# Substitutions in a nanobody against a FeoA domain protein

Target, a FeoA domain protein from Eubacteriales: MPLLLAETGTSYTIVRICGSEKIKHYLESLGFIAGTAIVVVSKFNDYFLVNVKGSRIGIGREMAKRVIIR

Starting nanobody, numbered sequentially: EVQLVESGGGLVQPGGSLTLSCAASGFTSSSDILAWYRQAPGKKRELVAAIYGDGNIYYMDSVKGRFTISRDNAKNSVYLQMNSLRAEDTAVYYCARKDNSNLDDPSWGQGTLVTVSS

Predicted starting complex, target first:
């Protein structure tokens, strides 16, 4: 499912990144890699604070649509 | 107060089709995210399909090519056309609405049961 619709506080696993090669490269450079655990720490209107590999990273909601999780 | 009412569930044979409907009332916006979830007995609720305010659509992998989500903003309604139904699609289907500014507090319908069985 898309990270945008994830439940806050639940641990998920990243399945893939959807979108252009530029979007994939950007998100992968931040650590959004298939098989990695991810938790949404908090949500603001257009901003998602996530924990990936022990780092807290903020991404916009358009990027959160591109991160597919299970 | 947002209220969601699902309809269209029922008993259908494998390979059959159903159309689920969900009518929303109360404070809604064309920017809201509308979604269908399902929950089979003993399983976690899972996202089946979502349609965003900008018209972008998500489907879970197992329903791609078989299910179609659509929305009618004038009627505050979301639909799920389910074709080529399989036994594994048996579940209670829930309509959900997420306010674009507060994704943590979705509104839920009561659910409609879909049973795919011979």
């Amino acid at each position: 499912m898309p990270l945008l619709l994830a439940e806050t506080g639940t641990s998920y696993t990243i399945v893939r990144i959807c979108g252009s090669e530029k979007i994939k490269h950007y998100l992968e450079s931040l650590g959004f890699i298939a098989g990695t655990a991810i938790v949404v720490v908090s949500k603001f209107n257009d901003y998602f604070l996530v924990n990936v590999k022990g780092s807290r990273i903020g991404i916009g909601r358009e990027m959160a649509k591109r991160v597919i999780i299970r | 107060e947002v209220q969601l009412v699902e309809s269209g569930g029922g008993l259908v044979q494998p390979g059959g089709s159903l159309t689920l409907s969900c009518a929303a009332s109360g404070f809604t916006s064309s920017s809201d995210i509308l979604a269908w979830y399902r929950q089979a007995p003993g399983k976690k609720r899972e996202l089946v399909a979502a349609i965003y305010g900008d018209g972008n659509i998500y489907y879970m992998d197992s329903v791609k090519g078989r299910f179609t989500i659509s929305r009618d903003n004038a009627k505050n309604s979301v639909y799920l056309q389910m074709n080529s139904l399989r036994a594994e699609d048996t579940a209670v289907y829930y309509c959900a609405r997420k306010d674009n500014s507060n994704l943590d507090d979705p509104s839920w319908g009561q659910g409609t049961l879909v049973t795919v069985s011979s």

All structures, and all effects of substitutions on binding, were computed rather than measured.

## Design 1: p.Tyr52Thr, p.Asp54Asn and p.Asp104Gln

The starting nanobody served as the working design, and adding p.Tyr52Thr, p.Asp54Asn and p.Asp104Gln was predicted to diminish binding. In the binder's CDR2, Tyr52 had rested against target Leu4 and Lys65, while Asp54 had formed a salt bridge with Lys65 near the like-charged target Glu62. In CDR3, Asp104 had paired with target Lys43 and hydrogen-bonded to target Thr8. Losing a ring and two charges plausibly weakened these interactions, but the variant could not be placed reliably on the target.

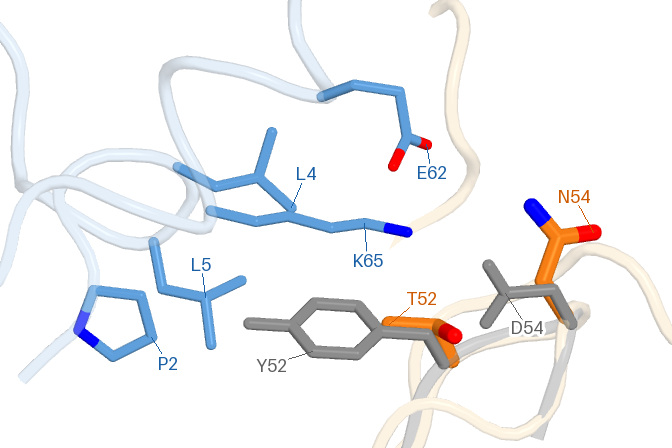
Substitutions p.Tyr52Thr and p.Asp54Asn are overlaid on the earlier pose near target Leu4, Glu62 and Lys65, with old side chains gray, new ones orange and target residues blue. Each close-up shows one of several predicted models, with close polar atoms joined by dashes; the description keeps to bonds found in a majority of the models.

## Design 2: p.Asn100Leu

On its own, p.Asn100Leu in CDR3 was expected to reduce affinity. Binder Asn100 had hydrogen-bonded to target Arg61 through both backbone and side chain. Leucine's side chain cannot form such bonds, a possible cost, although no dependable model of the complex emerged.

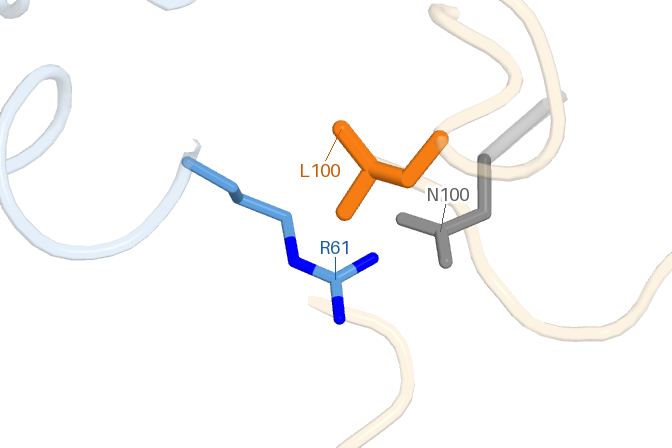
Substitution p.Asn100Leu is shown beside target Arg61.

## Design 3: p.Tyr52Arg, p.Asn100Gly and p.Leu103Pro

Combining p.Tyr52Arg, p.Asn100Gly and p.Leu103Pro gave a predicted loss. Binder Leu103 had nestled against target Leu4, Phe48 and Arg61. Glycine and proline may have disturbed the shape of CDR3, and arginine may have been repelled by target Lys65. With the binding geometry uncertain, these explanations could not be separated.

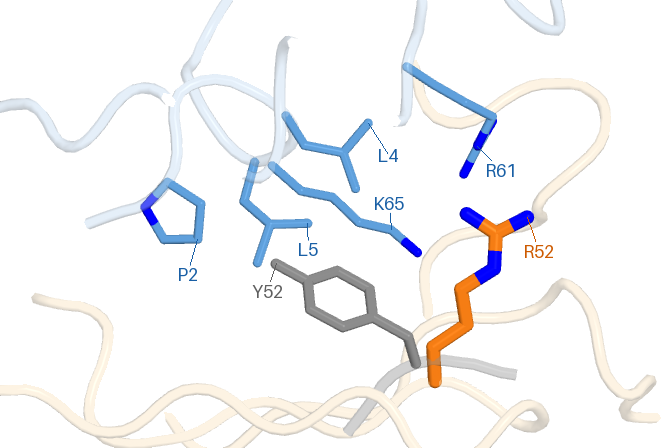
Substitution p.Tyr52Arg is superimposed on the earlier pose near target Leu4, Arg61 and Lys65.

## Design 4: p.Tyr52Phe, p.Tyr58Phe and p.Asn100Pro

Together, p.Tyr52Phe, p.Tyr58Phe and p.Asn100Pro were predicted to diminish binding. Tyr58 in CDR2 had lain against target Met1, Pro2 and Ile68 and hydrogen-bonded to the Met1 backbone. The phenylalanines kept the rings but lacked hydroxyls, while proline removed the amide side chain and restricted the backbone. Lost hydrogen bonds were a plausible cause, though the variant's own contacts remained unresolved.

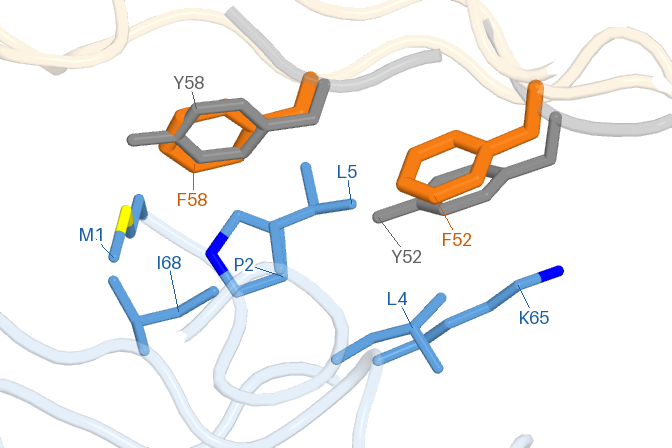
Substitutions p.Tyr52Phe and p.Tyr58Phe appear with target Met1, Pro2, Leu4, Lys65 and Ile68.

## Design 5: p.Leu103Phe

A predicted loss also followed p.Leu103Phe. The surface formed by target Leu4, Phe48 and Arg61 had accommodated a branched leucine and perhaps suited a larger, flat ring less well. No trustworthy placement was available to confirm this.

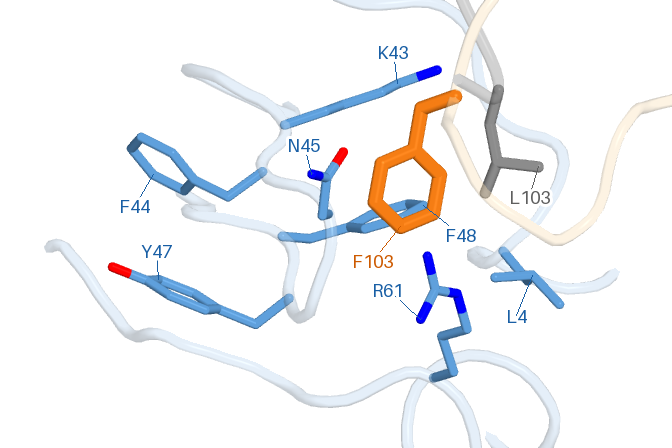
Substitution p.Leu103Phe is drawn among target Leu4, Lys43, Phe48 and Arg61.

## Design 6: p.Tyr52Thr, p.Leu103Val and p.Asp104Lys

The set p.Tyr52Thr, p.Leu103Val and p.Asp104Lys was expected to reduce affinity. It shortened two side chains that had touched target Leu4 and reversed the charge facing target Lys43. Poorer packing and repulsion were both possible, but the modelled arrangement was unreliable. The starting nanobody remained the working design.

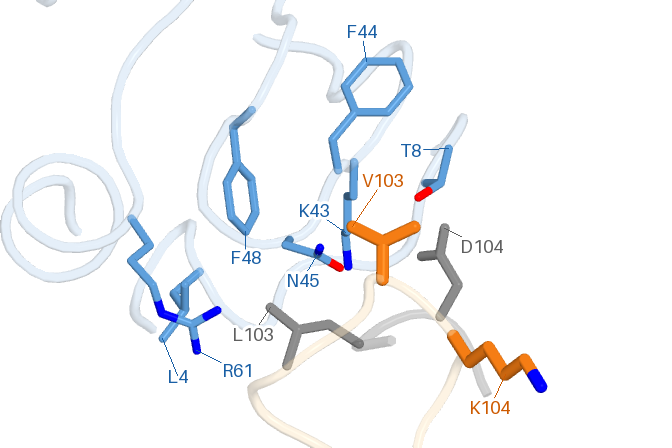
Substitutions p.Leu103Val and p.Asp104Lys are overlaid on the earlier pose near target Leu4, Thr8, Lys43 and Phe48.

## Design 7: p.Lys98Phe

In CDR3, p.Lys98Phe was predicted to boost binding greatly. Binder Lys98 had leaned on target Leu5 and hydrogen-bonded to its backbone; phenylalanine kept only the packing. Because burying a charge is costly, a nonpolar ring probably suited this leucine well enough to outweigh the lost bond. The substitution entered the working design.

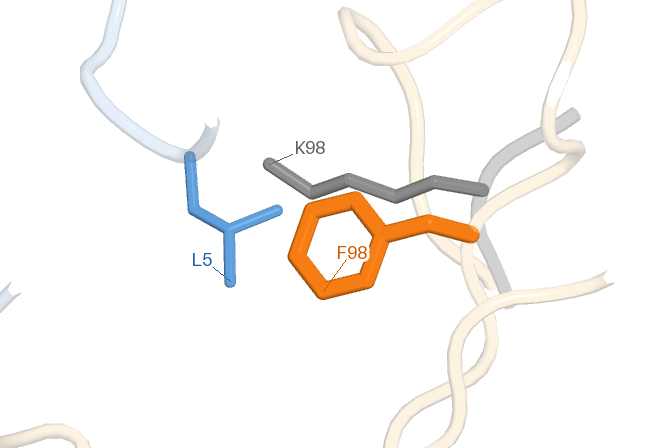
Substitution p.Lys98Phe is shown with target Leu5.

## Design 8: p.Asn100Leu

Repeated alongside binder Phe98, p.Asn100Leu produced a large predicted loss and was dropped. Where asparagine had hydrogen-bonded to target Arg61, leucine only grazed it. Polar bonds had apparently been surrendered for little packing in return.

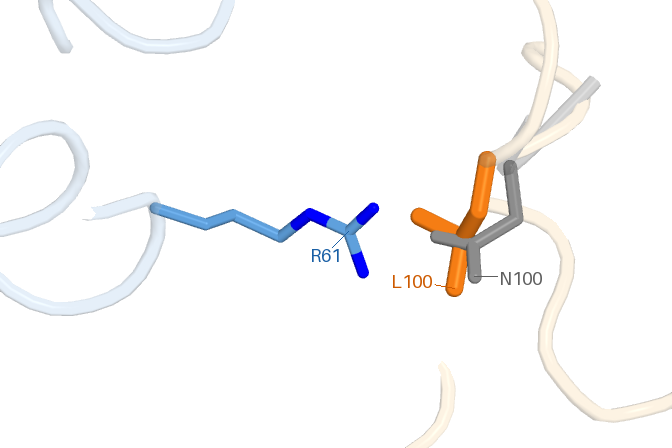
Substitution p.Asn100Leu appears next to target Arg61.

## Design 9: p.Asn56Glu

In CDR2, p.Asn56Glu was expected to enhance affinity. Binder Asn56 had made no lasting contact, whereas glutamate formed salt bridges with target Lys65 and Arg66. Attraction to these two helix residues seemingly outweighed repulsion from nearby target Glu62. The working design now carried Glu56 and Phe98.

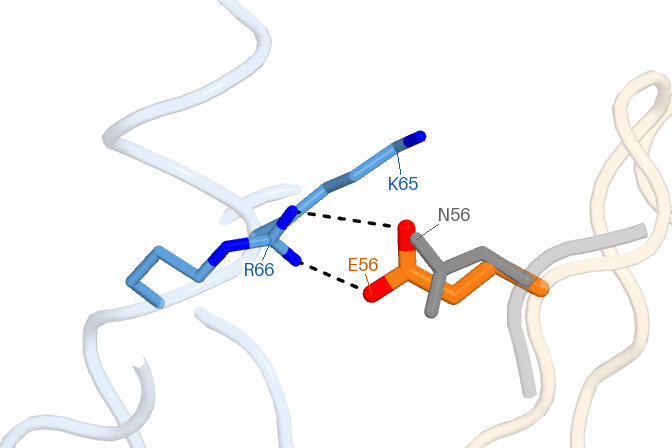
Substitution p.Asn56Glu is drawn with target Lys65 and Arg66.

## Design 10: p.Tyr52Arg, p.Tyr58Phe and p.Asn100Gly

Introducing p.Tyr52Arg, p.Tyr58Phe and p.Asn100Gly was predicted to diminish binding sharply. The set added positive charge near target Lys65 and removed groups that had hydrogen-bonded to target Met1 and Arg61. Any of these might have mattered, but no credible complex was obtained, and none was kept.

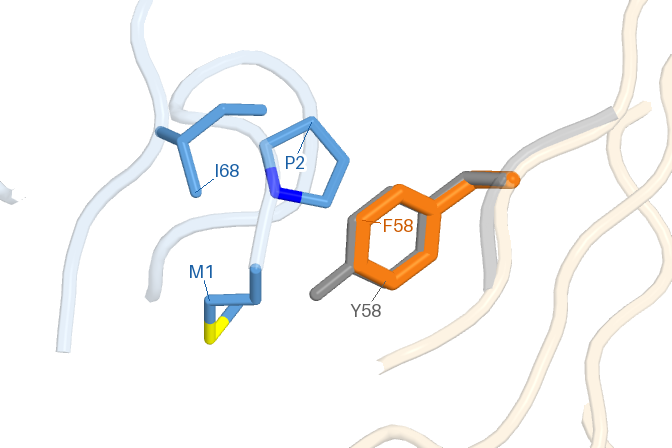
Substitution p.Tyr58Phe is superimposed on the earlier pose beside target Met1, Pro2 and Ile68.

## Design 11: p.Ile57Ala

Predicted affinity was essentially unchanged by p.Ile57Ala. Although this CDR2 position lay between two interface residues, neither isoleucine nor alanine engaged the target consistently, which probably explained the tolerance. The working design retained Ile57.

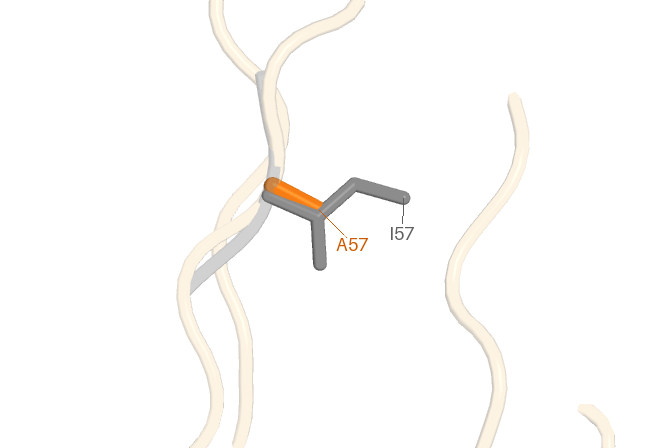
Substitution p.Ile57Ala is shown with no target residue near enough to draw.

## Design 12: p.Glu56Trp

With p.Glu56Trp came a large predicted loss. Tryptophan settled against target Pro2 and Lys65, but the salt bridges to target Lys65 and Arg66 disappeared, and binder framework residue Leu47 lost its contact with Pro2. Bulk seemed a poor replacement for complementary charge, and Glu56 stayed.

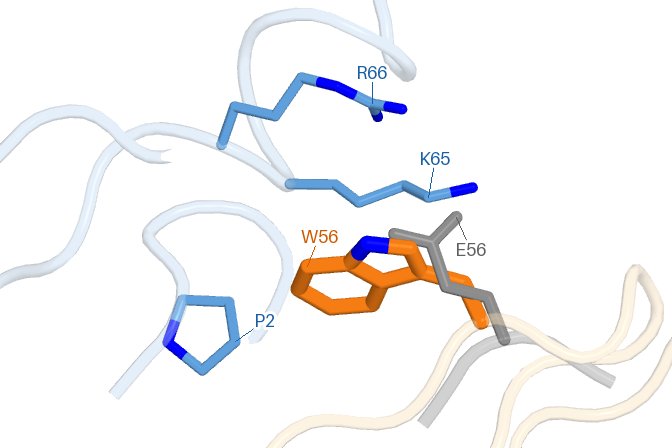
Substitution p.Glu56Trp appears among target Pro2, Lys65 and Arg66.

## Design 13: p.Tyr58Leu

The single substitution p.Tyr58Leu was expected to reduce affinity substantially. Leucine still touched target Pro2 and Ile68 but lost both the packing and the hydrogen bond with target Met1. Binder Met60 now contacted Met1, while binder Leu47 parted from Pro2. Tyrosine's ring and hydroxyl apparently held the target's amino terminus better, and it was retained.

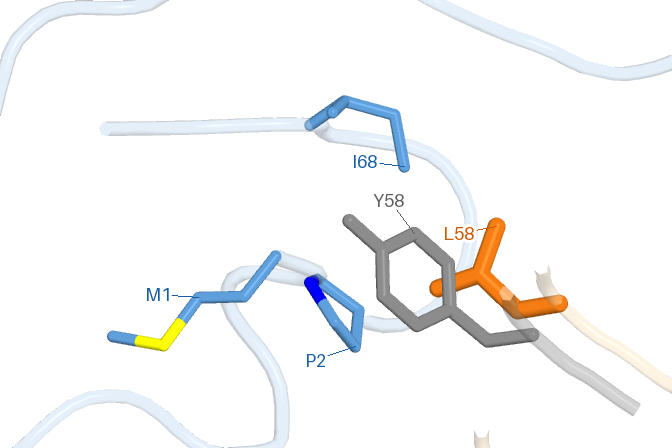
Substitution p.Tyr58Leu is shown with target Met1, Pro2 and Ile68.

## Design 14: p.Thr28Ile, p.Asp99Arg and p.Asn100Leu

Combining p.Thr28Ile, p.Asp99Arg and p.Asn100Leu gave a predicted gain, and all three joined the working design. Positions 28 in CDR1 and 99 in CDR3 had no persistent target contact before or after. Binder Leu100 gave up asparagine's hydrogen bonds but this time packed against target Arg61. Elsewhere, binder Asp104 added packing with target Lys43, and binder Ile33 lost contact with target Leu5.

Since p.Asn100Leu alone had twice been unfavorable, its companions may have altered how the loop presented leucine. The contacts did not establish this, and no single substitution could take the credit.

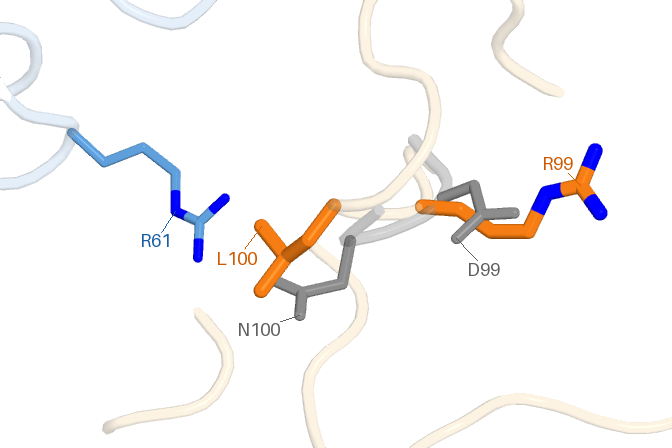
Substitutions p.Asn100Leu and p.Asp99Arg are drawn with target Arg61.

## Design 15: p.Glu56Gly, p.Leu100Glu and p.Leu103Trp

Together, p.Glu56Gly, p.Leu100Glu and p.Leu103Trp were predicted to diminish binding markedly and were not kept. Glycine abolished position 56's salt bridges to target Lys65 and Arg66. Binder Glu100 paired with target Arg61 but approached the like-charged target Asp46. Binder Trp103 touched target Arg61 as well as Leu4 and Phe48, and binder Ile33 and Leu47 gained contacts around target Leu5. These additions apparently could not offset the lost bridges, the repulsion or the extra bulk.

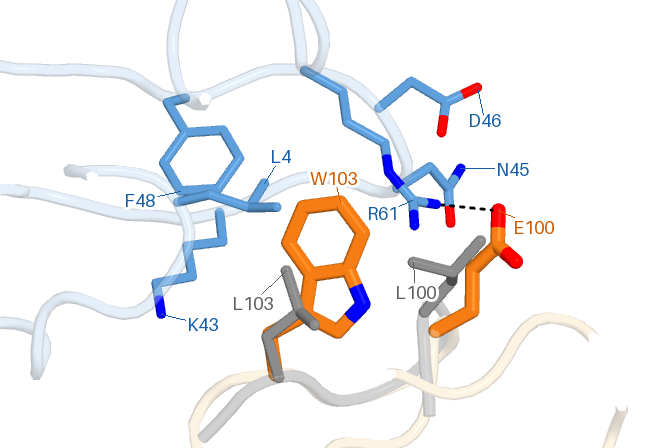
Substitutions p.Leu103Trp and p.Leu100Glu appear near target Leu4, Asp46, Phe48 and Arg61.

## Design 16: p.Asp104Met

In CDR3, p.Asp104Met was expected to reduce affinity. Methionine lay against target Thr8 and Lys43 but lacked aspartate's hydrogen bond to the former and salt bridge to the latter. This suggested that packing alone served the polar site less well, and the working design kept Asp104.

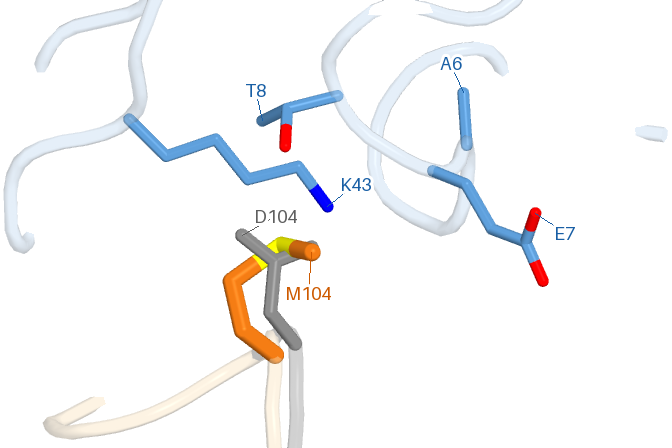
Substitution p.Asp104Met is shown beside target Thr8 and Lys43.

## Design 17: p.Ala50Lys, p.Leu100Val and p.Leu103Ile

The set p.Ala50Lys, p.Leu100Val and p.Leu103Ile brought a large predicted loss and was discarded. Ala50 in CDR2 had only brushed target Leu5, where a long, charged lysine may have fitted poorly. The beta-branched valine and isoleucine might also have disrupted packing against target Arg61, Leu4 and Phe48. Without a reliable bound structure, the cause stayed open.

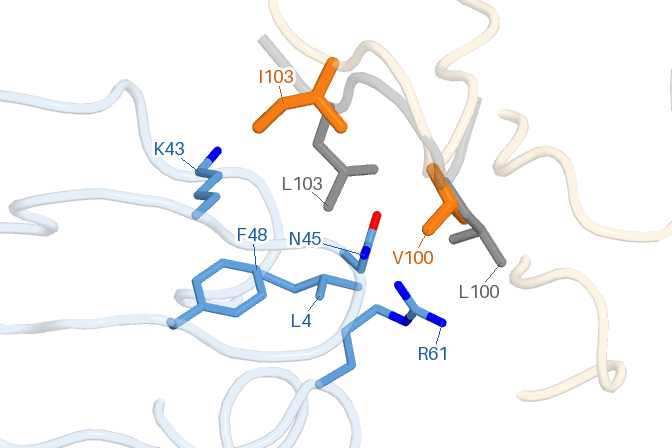
Substitutions p.Leu103Ile and p.Leu100Val are overlaid on the earlier pose near target Leu4, Phe48 and Arg61.

## The design carrying p.Thr28Ile, p.Asn56Glu, p.Lys98Phe, p.Asp99Arg and p.Asn100Leu

Design 14 ranked highest in the series, with a large predicted gain over the starting nanobody.

Its sequence: EVQLVESGGGLVQPGGSLTLSCAASGFISSSDILAWYRQAPGKKRELVAAIYGDGEIYYMDSVKGRFTISRDNAKNSVYLQMNSLRAEDTAVYYCARFRLSNLDDPSWGQGTLVTVSS

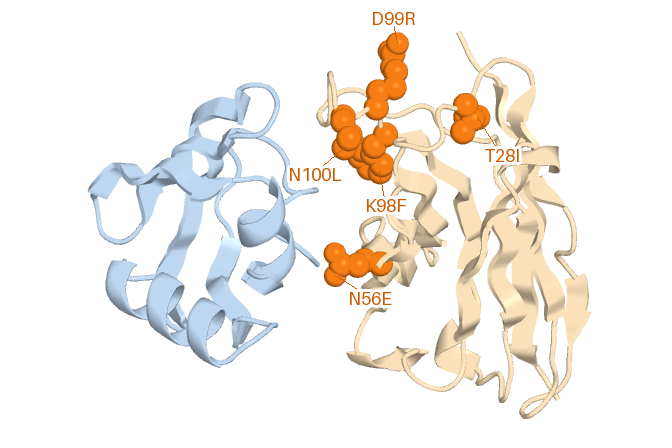
The whole final complex is shown with the target pale blue, the binder pale orange and the side chains that differ from the start as orange spheres.

The predictions favored aromatic and nonpolar side chains around the target's amino-terminal loop: binder Tyr58 and Leu47 at target Met1 and Pro2, binder Tyr52 and Leu103 at target Leu4, and binder Phe98 at target Leu5. Around this patch they favored acidic partners for basic residues, most clearly binder Glu56 for target Lys65 and Arg66, and binder Asp104 for target Lys43. Binder Asp54 and Asp61 also paired with target Lys65 and Arg16, respectively, but were never varied alone. Facing target Arg61, asparagine was preferred at binder position 100, with leucine favored only in the company of Ile28 and Arg99.

The predictions argued against trading the acids at binder positions 56 and 104 for hydrophobic bulk, replacing Tyr58 with leucine, enlarging Leu103 to an aromatic residue, or leaving lysine at position 98.